Client: The target is a heme-binding protein from Lactobacillaceae: MTKYVQNRQDITLVLASQMISYGIKQATANNVQVSISVINMSGKLKAFVQMDDAAPVSVQVAIDKATSAVLLQDDSGVFESFVNDGQPAMMTTPGVLPLRGGVPIRINNSIIGAVGVSGSTSEGDLALSRSIAIYANKLIEDNQ

My starting binder is a nanobody: EVQLVESGGGLVQAGGSLRLSCVASGIDIKNNIMAWYRQPPGNERDWVATIVDEDAEYADSVKGRFTVSRDNAKNTLYLQMNSLEPEDTATYYCWDGAYQIWGQGTLVTVSS

The predicted pose of the binder on its target:
């Protein structure tokens, strides 16, 4: 049977809001001030926070990291590695930022959105994004 | 005073196993976000695994073969590496998120 349309899951506000609240808690526990964004499957901002002492540059960077993860359908750090490992022309790819810290949220084999963090070191940003994604997966599993 | 010290690296045949340890001193790792990274020869440092409380996430290349865990009583993070392949050859680094510090690294060489 030919399919002309398909269904695609997208992150809800309830989950995105809980991800933001958890992210603030984790950033505070790790003594960093960050911006945290949640991007939906349309590549649009679903939820966002800038912690009071997070540098202004972190706002757009957090959004762009998560947006990149949705557009790439993979961690933004994979794209960073392509650029750094000798493919610098990849920096011209429209709409993607080659910086780690954007992590997709997955259900089984499907991505439903992404989280992005900016404001600490690159490793710190990634660690926070990973922790938020782990938390989101736990919430999804516990709701089944 | 504050440091992370990795150990347990060495030479191992393909298919073998190693367990890396990361002992923290001057800090308490309980409840910290912790991670393992690795740097293959001539390449940049790659993310391997992250642990938050008792939950963990792994890079696709190591999922199912590597397990991260921690023993809060010993203030130690572990990386159990099974089914090792030559592509796993790297210097492995422990990282603590609360203090954003690195260990010195421990070399793992997997011979074919």

Where does it sit?

Consultant: Mainly against the target helix running from Glu123 to Lys138, with further contacts at target Asn30, Asn84 and Thr121. Its CDR loops and framework both take part. Numbering is sequential along each chain, without an antibody scheme. All structures and outcomes here are computed predictions, not measurements.

Client: Binder Ile33, in CDR1, rests on target Ala127 and Ser131. After I33Y, does binding go down?

Consultant: Yes, predicted binding goes down, and no reliable pose emerges. An aromatic ring may be too bulky so close to the helix. Ile33 stays.

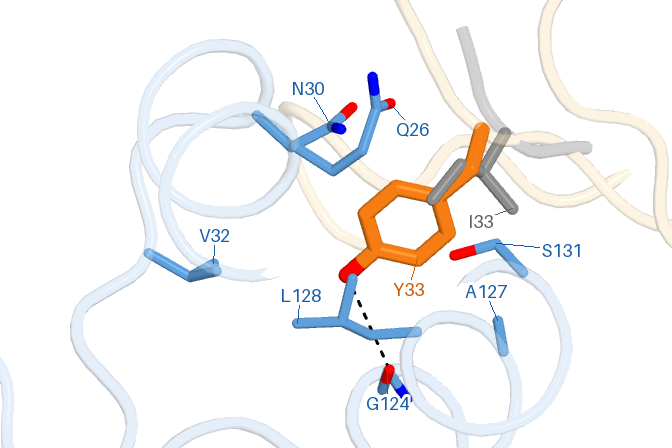
I33Y beside target Ala127 and Ser131, with the old side chain gray, the new one orange and target residues blue. Each close-up shows one of several predicted models, with close polar atoms joined by dashes; the text goes by what most predictions agree on, which may be fewer bonds.

Client: Binder Asp55, in CDR2, touches target Ile134 and forms a salt bridge with Lys138. What happens with D55Y?

Consultant: Predicted binding stays about put, so Asp55 remains. Tyrosine lies against both target residues, perhaps making up for the salt bridge through packing, while contacts elsewhere are both gained and lost.

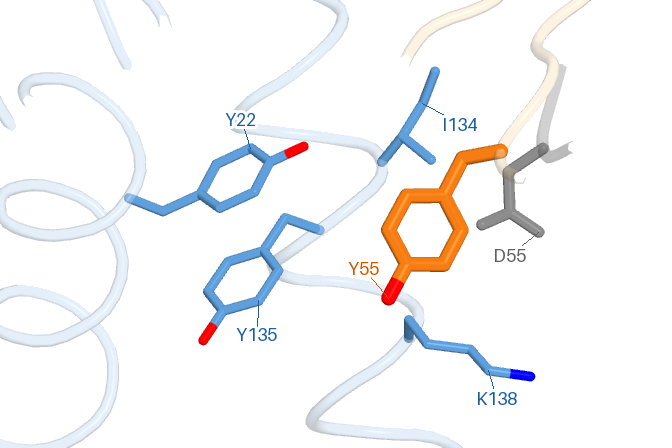
D55Y beside target Ile134 and Lys138.

Client: How does binding shift, if at all, with I33V, at the contact with target Ala127 and Ser131?

Consultant: It is predicted to shift downward, with no dependable placement. Valine is one carbon smaller. Since tyrosine also loses, isoleucine's size and shape probably suit this spot.

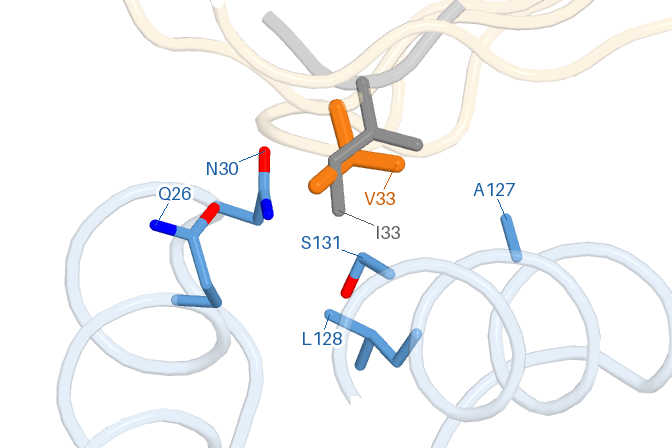
I33V near target Gln26, Ala127 and Ser131.

Client: Binder Trp95, in CDR3, covers target Glu123, Gly124 and Ala127. Which direction does W95L take binding?

Consultant: Downward in the prediction, and the pose becomes uncertain. Small glycine and alanine leave a flat patch on the helix, which a broad ring probably covers better than leucine.

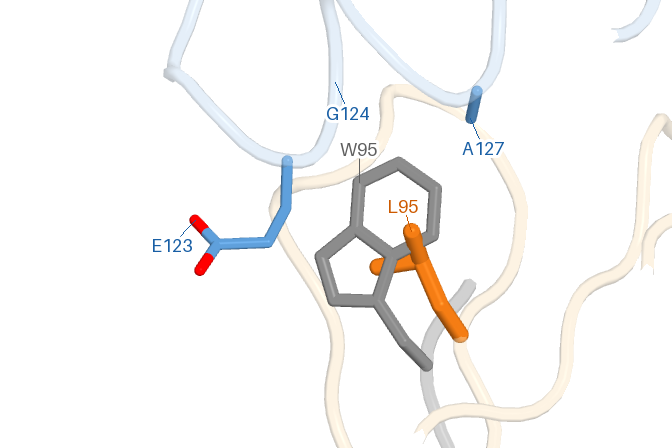
W95L facing target Glu123, Gly124 and Ala127.

Client: In CDR3, Gly97 grazes target Asn30, Ala98 makes a backbone hydrogen bond to it, and Gln100 hydrogen-bonds to target Thr121. Does G97T/A98Y/Q100L compromise binding?

Consultant: Yes, predicted binding suffers badly, with no convincing pose. Leucine cannot make glutamine's side-chain hydrogen bond, but the blame cannot be assigned to one swap.

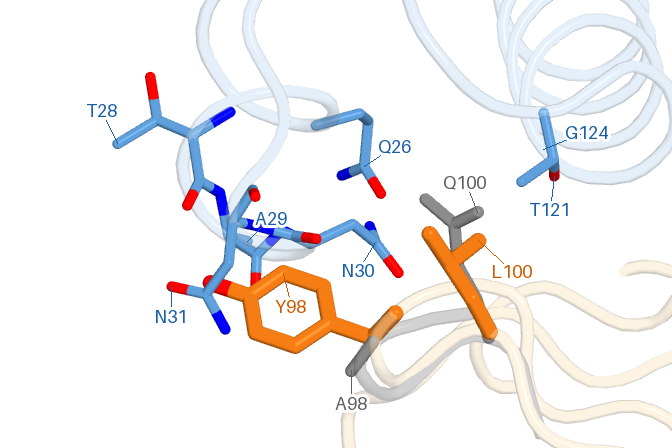
Q100L and A98Y laid onto the earlier design's pose, near target Asn30 and Thr121.

Client: Does binding go down with Q100S alone, which replaces that partner of target Thr121?

Consultant: Yes, it is predicted to fall, leaving the placement unclear. Serine can hydrogen-bond but is probably too short to bridge the gap.

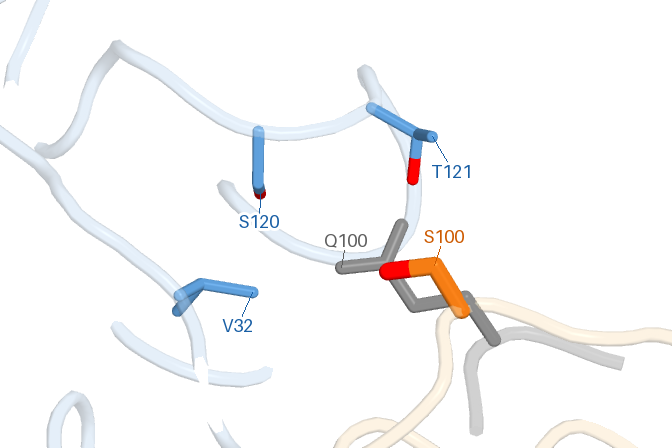
Q100S near target Ser120 and Thr121.

Client: D55T/W95Y/G97P changes the salt bridge to target Lys138, the ring over target Gly124 and the light touch on target Asn30. What happens?

Consultant: Computed binding decreases sharply, without a trustworthy pose. The lost charge, smaller ring or stiffer loop could each contribute. The starting nanobody remains the best design so far.

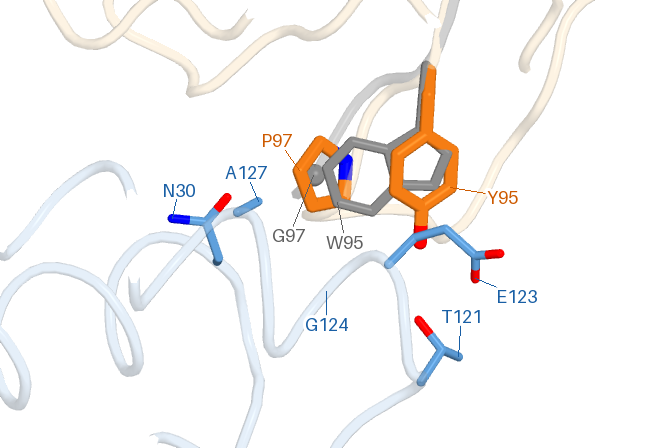
W95Y and G97P laid onto the earlier design's pose, near target Asn30, Glu123 and Ala127.

Client: Binder Ala98 has that backbone hydrogen bond to target Asn30. How does binding shift with A98P?

Consultant: It shifts upward in the prediction, and the swap is kept. Proline rests against target Asn30, and the backbone bond now goes to target Asn31. Its ring may steady CDR3 in a useful shape. Binder Glu44 also escapes the like charge of target Asp85.

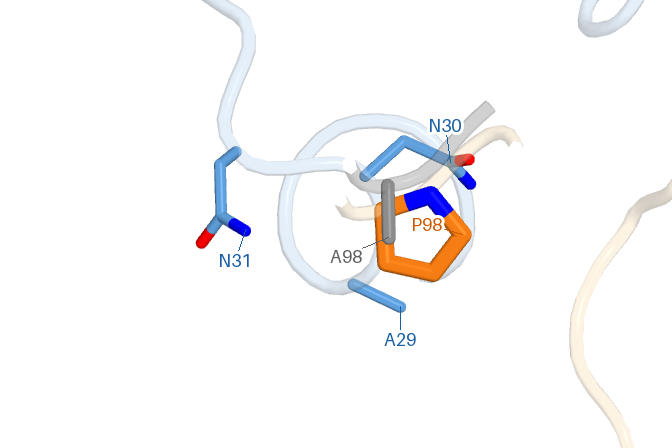
A98P beside target Ala29, Asn30 and Asn31.

Client: In this design, binder Ile33 touches target Gln26, Ala127 and Ser131. Which direction does I33V take now?

Consultant: Steeply downward for predicted binding, with no reliable pose. The extra carbon seems to matter with binder Pro98 present too.

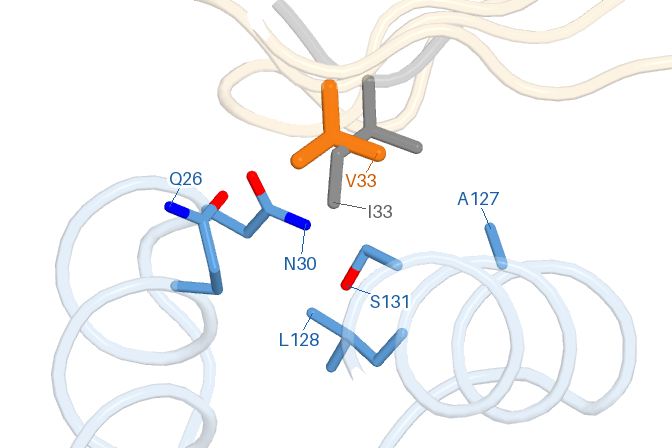
I33V near target Gln26, Ala127 and Ser131.

Client: Binder Gln100 still hydrogen-bonds to target Thr121. Does Q100N compromise binding relative to the best design so far?

Consultant: Yes, severely in the prediction, and the docking is uncertain. Asparagine keeps the amide on a shorter arm. Together with serine's result, this suggests that reach matters as well as polarity.

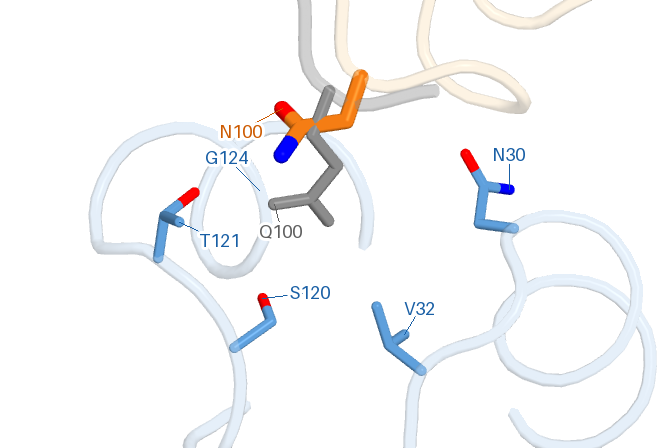
Q100N near target Thr121 and Gly124.

Client: Binder Thr50, in CDR2, leans on target Arg130, while binder Ile33 and Trp95 share target Ala127. After I33A/T50I/W95R, does binding go down?

Consultant: Yes, modelled binding drops a long way, and no settled pose appears. Shrinking one hydrophobic contact and charging another is a plausible cause, though no swap is isolated here. None is kept.

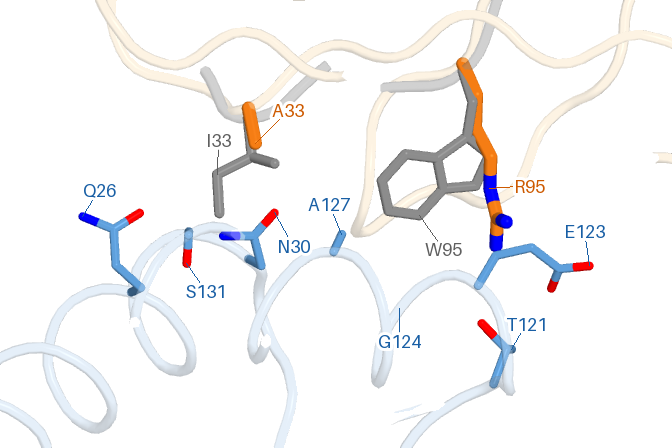
I33A and W95R laid onto the earlier design's pose, near target Glu123, Ala127 and Ser131.

Client: Binder Glu57, in CDR2, forms a salt bridge with target Arg130 and touches Ile134. What happens with E57D?

Consultant: Predicted binding increases greatly, making this the best design so far. Aspartate keeps both contacts and also packs against target Arg130. The shorter, less flexible acid may hold the charge pair more snugly, apparently outweighing a new like-charge approach between binder Asp60 and target Asp74.

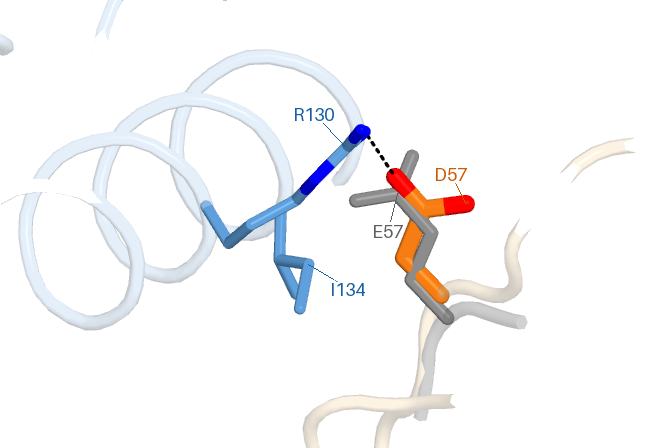
E57D beside target Arg130 and Ile134.

Client: Binder Asp55 pairs with target Lys138, while binder Gly97 skims target Asn30 and Pro98 rests on it. How does binding shift with D55G/G97I/P98K?

Consultant: It is predicted to shift upward, and all three swaps carry forward. Binder Ile97 settles against target Asn30 and Leu128, while the new glycine and lysine make little contact. Binder Val52 gains target Ile134, and binder Glu54 gains packing and a hydrogen bond with target Tyr22. Added hydrophobic contact and a more flexible CDR2 could both help, but their shares cannot be separated.

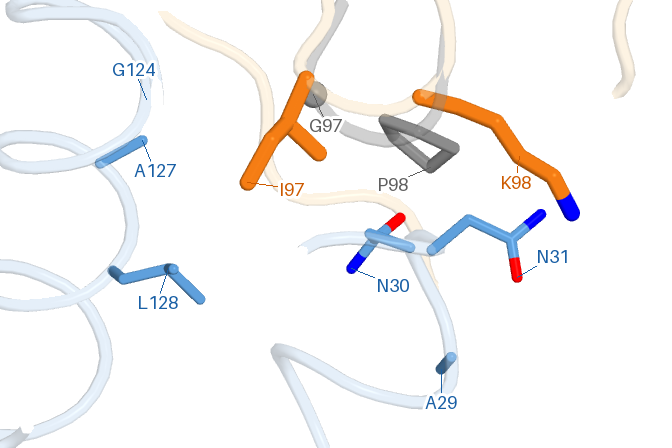
P98K and G97I near target Ala29, Asn30 and Leu128.

Client: Binder Glu54, in CDR2, now meets target Tyr22, Tyr135 and Lys138. Binder Asp57 pairs with target Arg130, and binder Lys98 brushes target Ala29 and Asn30. Which direction does E54D/D57E/K98Y go?

Consultant: Downward: predicted binding deteriorates greatly, so the design is dropped. Binder Asp54 keeps only target Lys138, and binder Glu57 lacks the salt bridge, although the new tyrosine lies against target Asn30 and Asn31. Undoing E57D probably hurts, and the shorter acid at 54 may add to the loss.

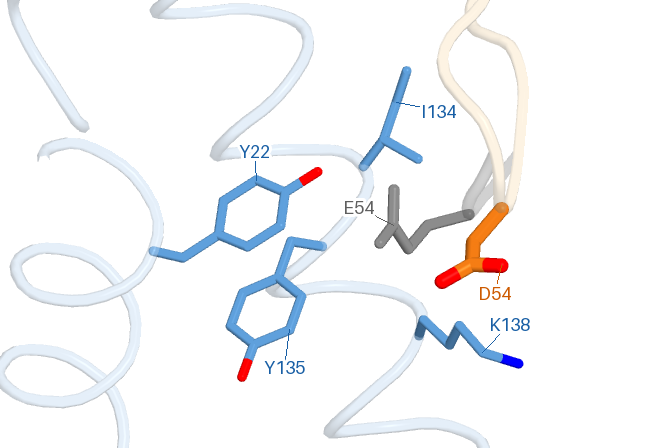
E54D near target Tyr22, Tyr135 and Lys138.

Client: Binder Val52, in CDR2, touches target Ser131 and Ile134. Does V52A compromise binding?

Consultant: No, its predicted binding roughly matches the best design so far, which keeps valine. Alanine retains only target Ser131, and binder Asp53 takes over from Glu54 in bonding to target Tyr22. The loop may adjust enough to compensate.

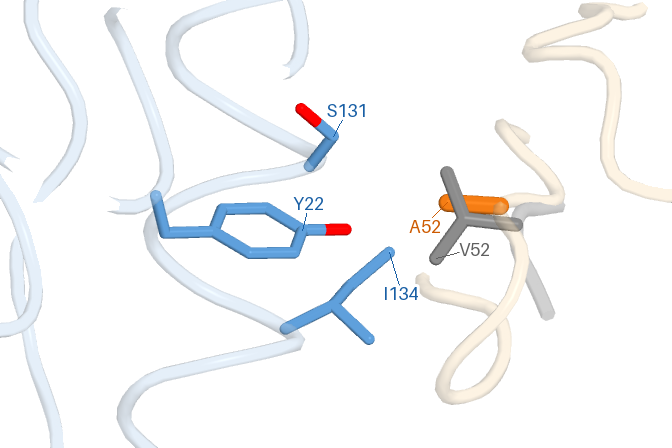
V52A near target Tyr22, Ser131 and Ile134.

Client: Binder Ile97 sits against target Asn30 and Leu128. After I97L, does binding go down?

Consultant: No, it is expected to stay about level, and Ile97 remains. Leucine keeps those contacts and adds target Gly124 and Ala127. The contacts alone don't explain why that brings no gain.

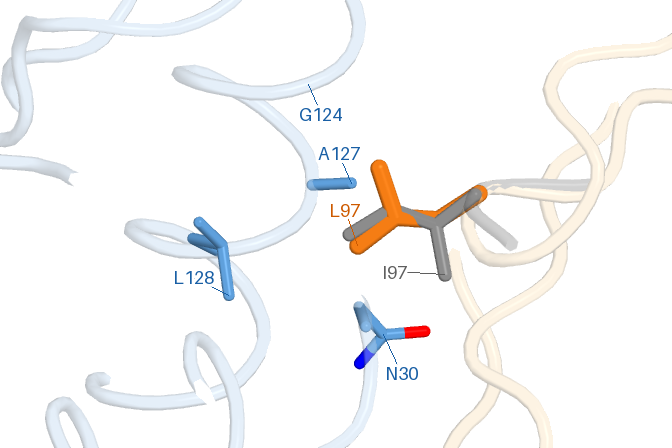
I97L near target Asn30, Gly124, Ala127 and Leu128.

Client: Which design is best overall?

Consultant: The one carrying D55G/E57D/G97I/A98K. It is predicted to bind far better than the start, with a confidently modelled interface: EVQLVESGGGLVQAGGSLRLSCVASGIDIKNNIMAWYRQPPGNERDWVATIVDEGADYADSVKGRFTVSRDNAKNTLYLQMNSLEPEDTATYYCWDIKYQIWGQGTLVTVSS

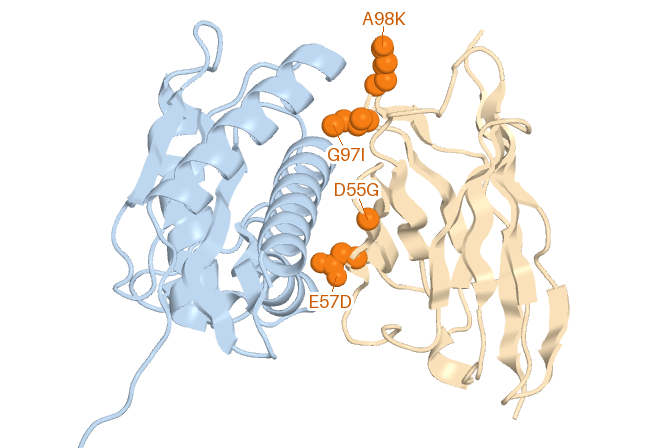
The final complex, with the target pale blue, the binder pale orange and side chains that differ from the start as orange spheres.

Client: What does this target want from a binder?

Consultant: The predictions favor closely fitted hydrophobic side chains along the target helix: binder Ile33 over target Ala127 and Ser131, and binder Trp95 over target Glu123 and Gly124. Framework Trp47 and Trp102 also touch this helix, though their importance is untested. Isoleucine or leucine suits binder position 97, beside target Leu128.

They also favor polar side chains of particular lengths: a short aspartate at 57 for target Arg130, a long glutamine at 100 for target Thr121 and, less certainly, glutamate at 54 for target Tyr22. Binder positions 52, 55 and 98 appear more tolerant, and the salt bridge from 55 seems dispensable. The predictions argue against resizing binder Ile33, replacing Trp95, shortening Gln100 or lengthening Asp57, even with swaps that look conservative.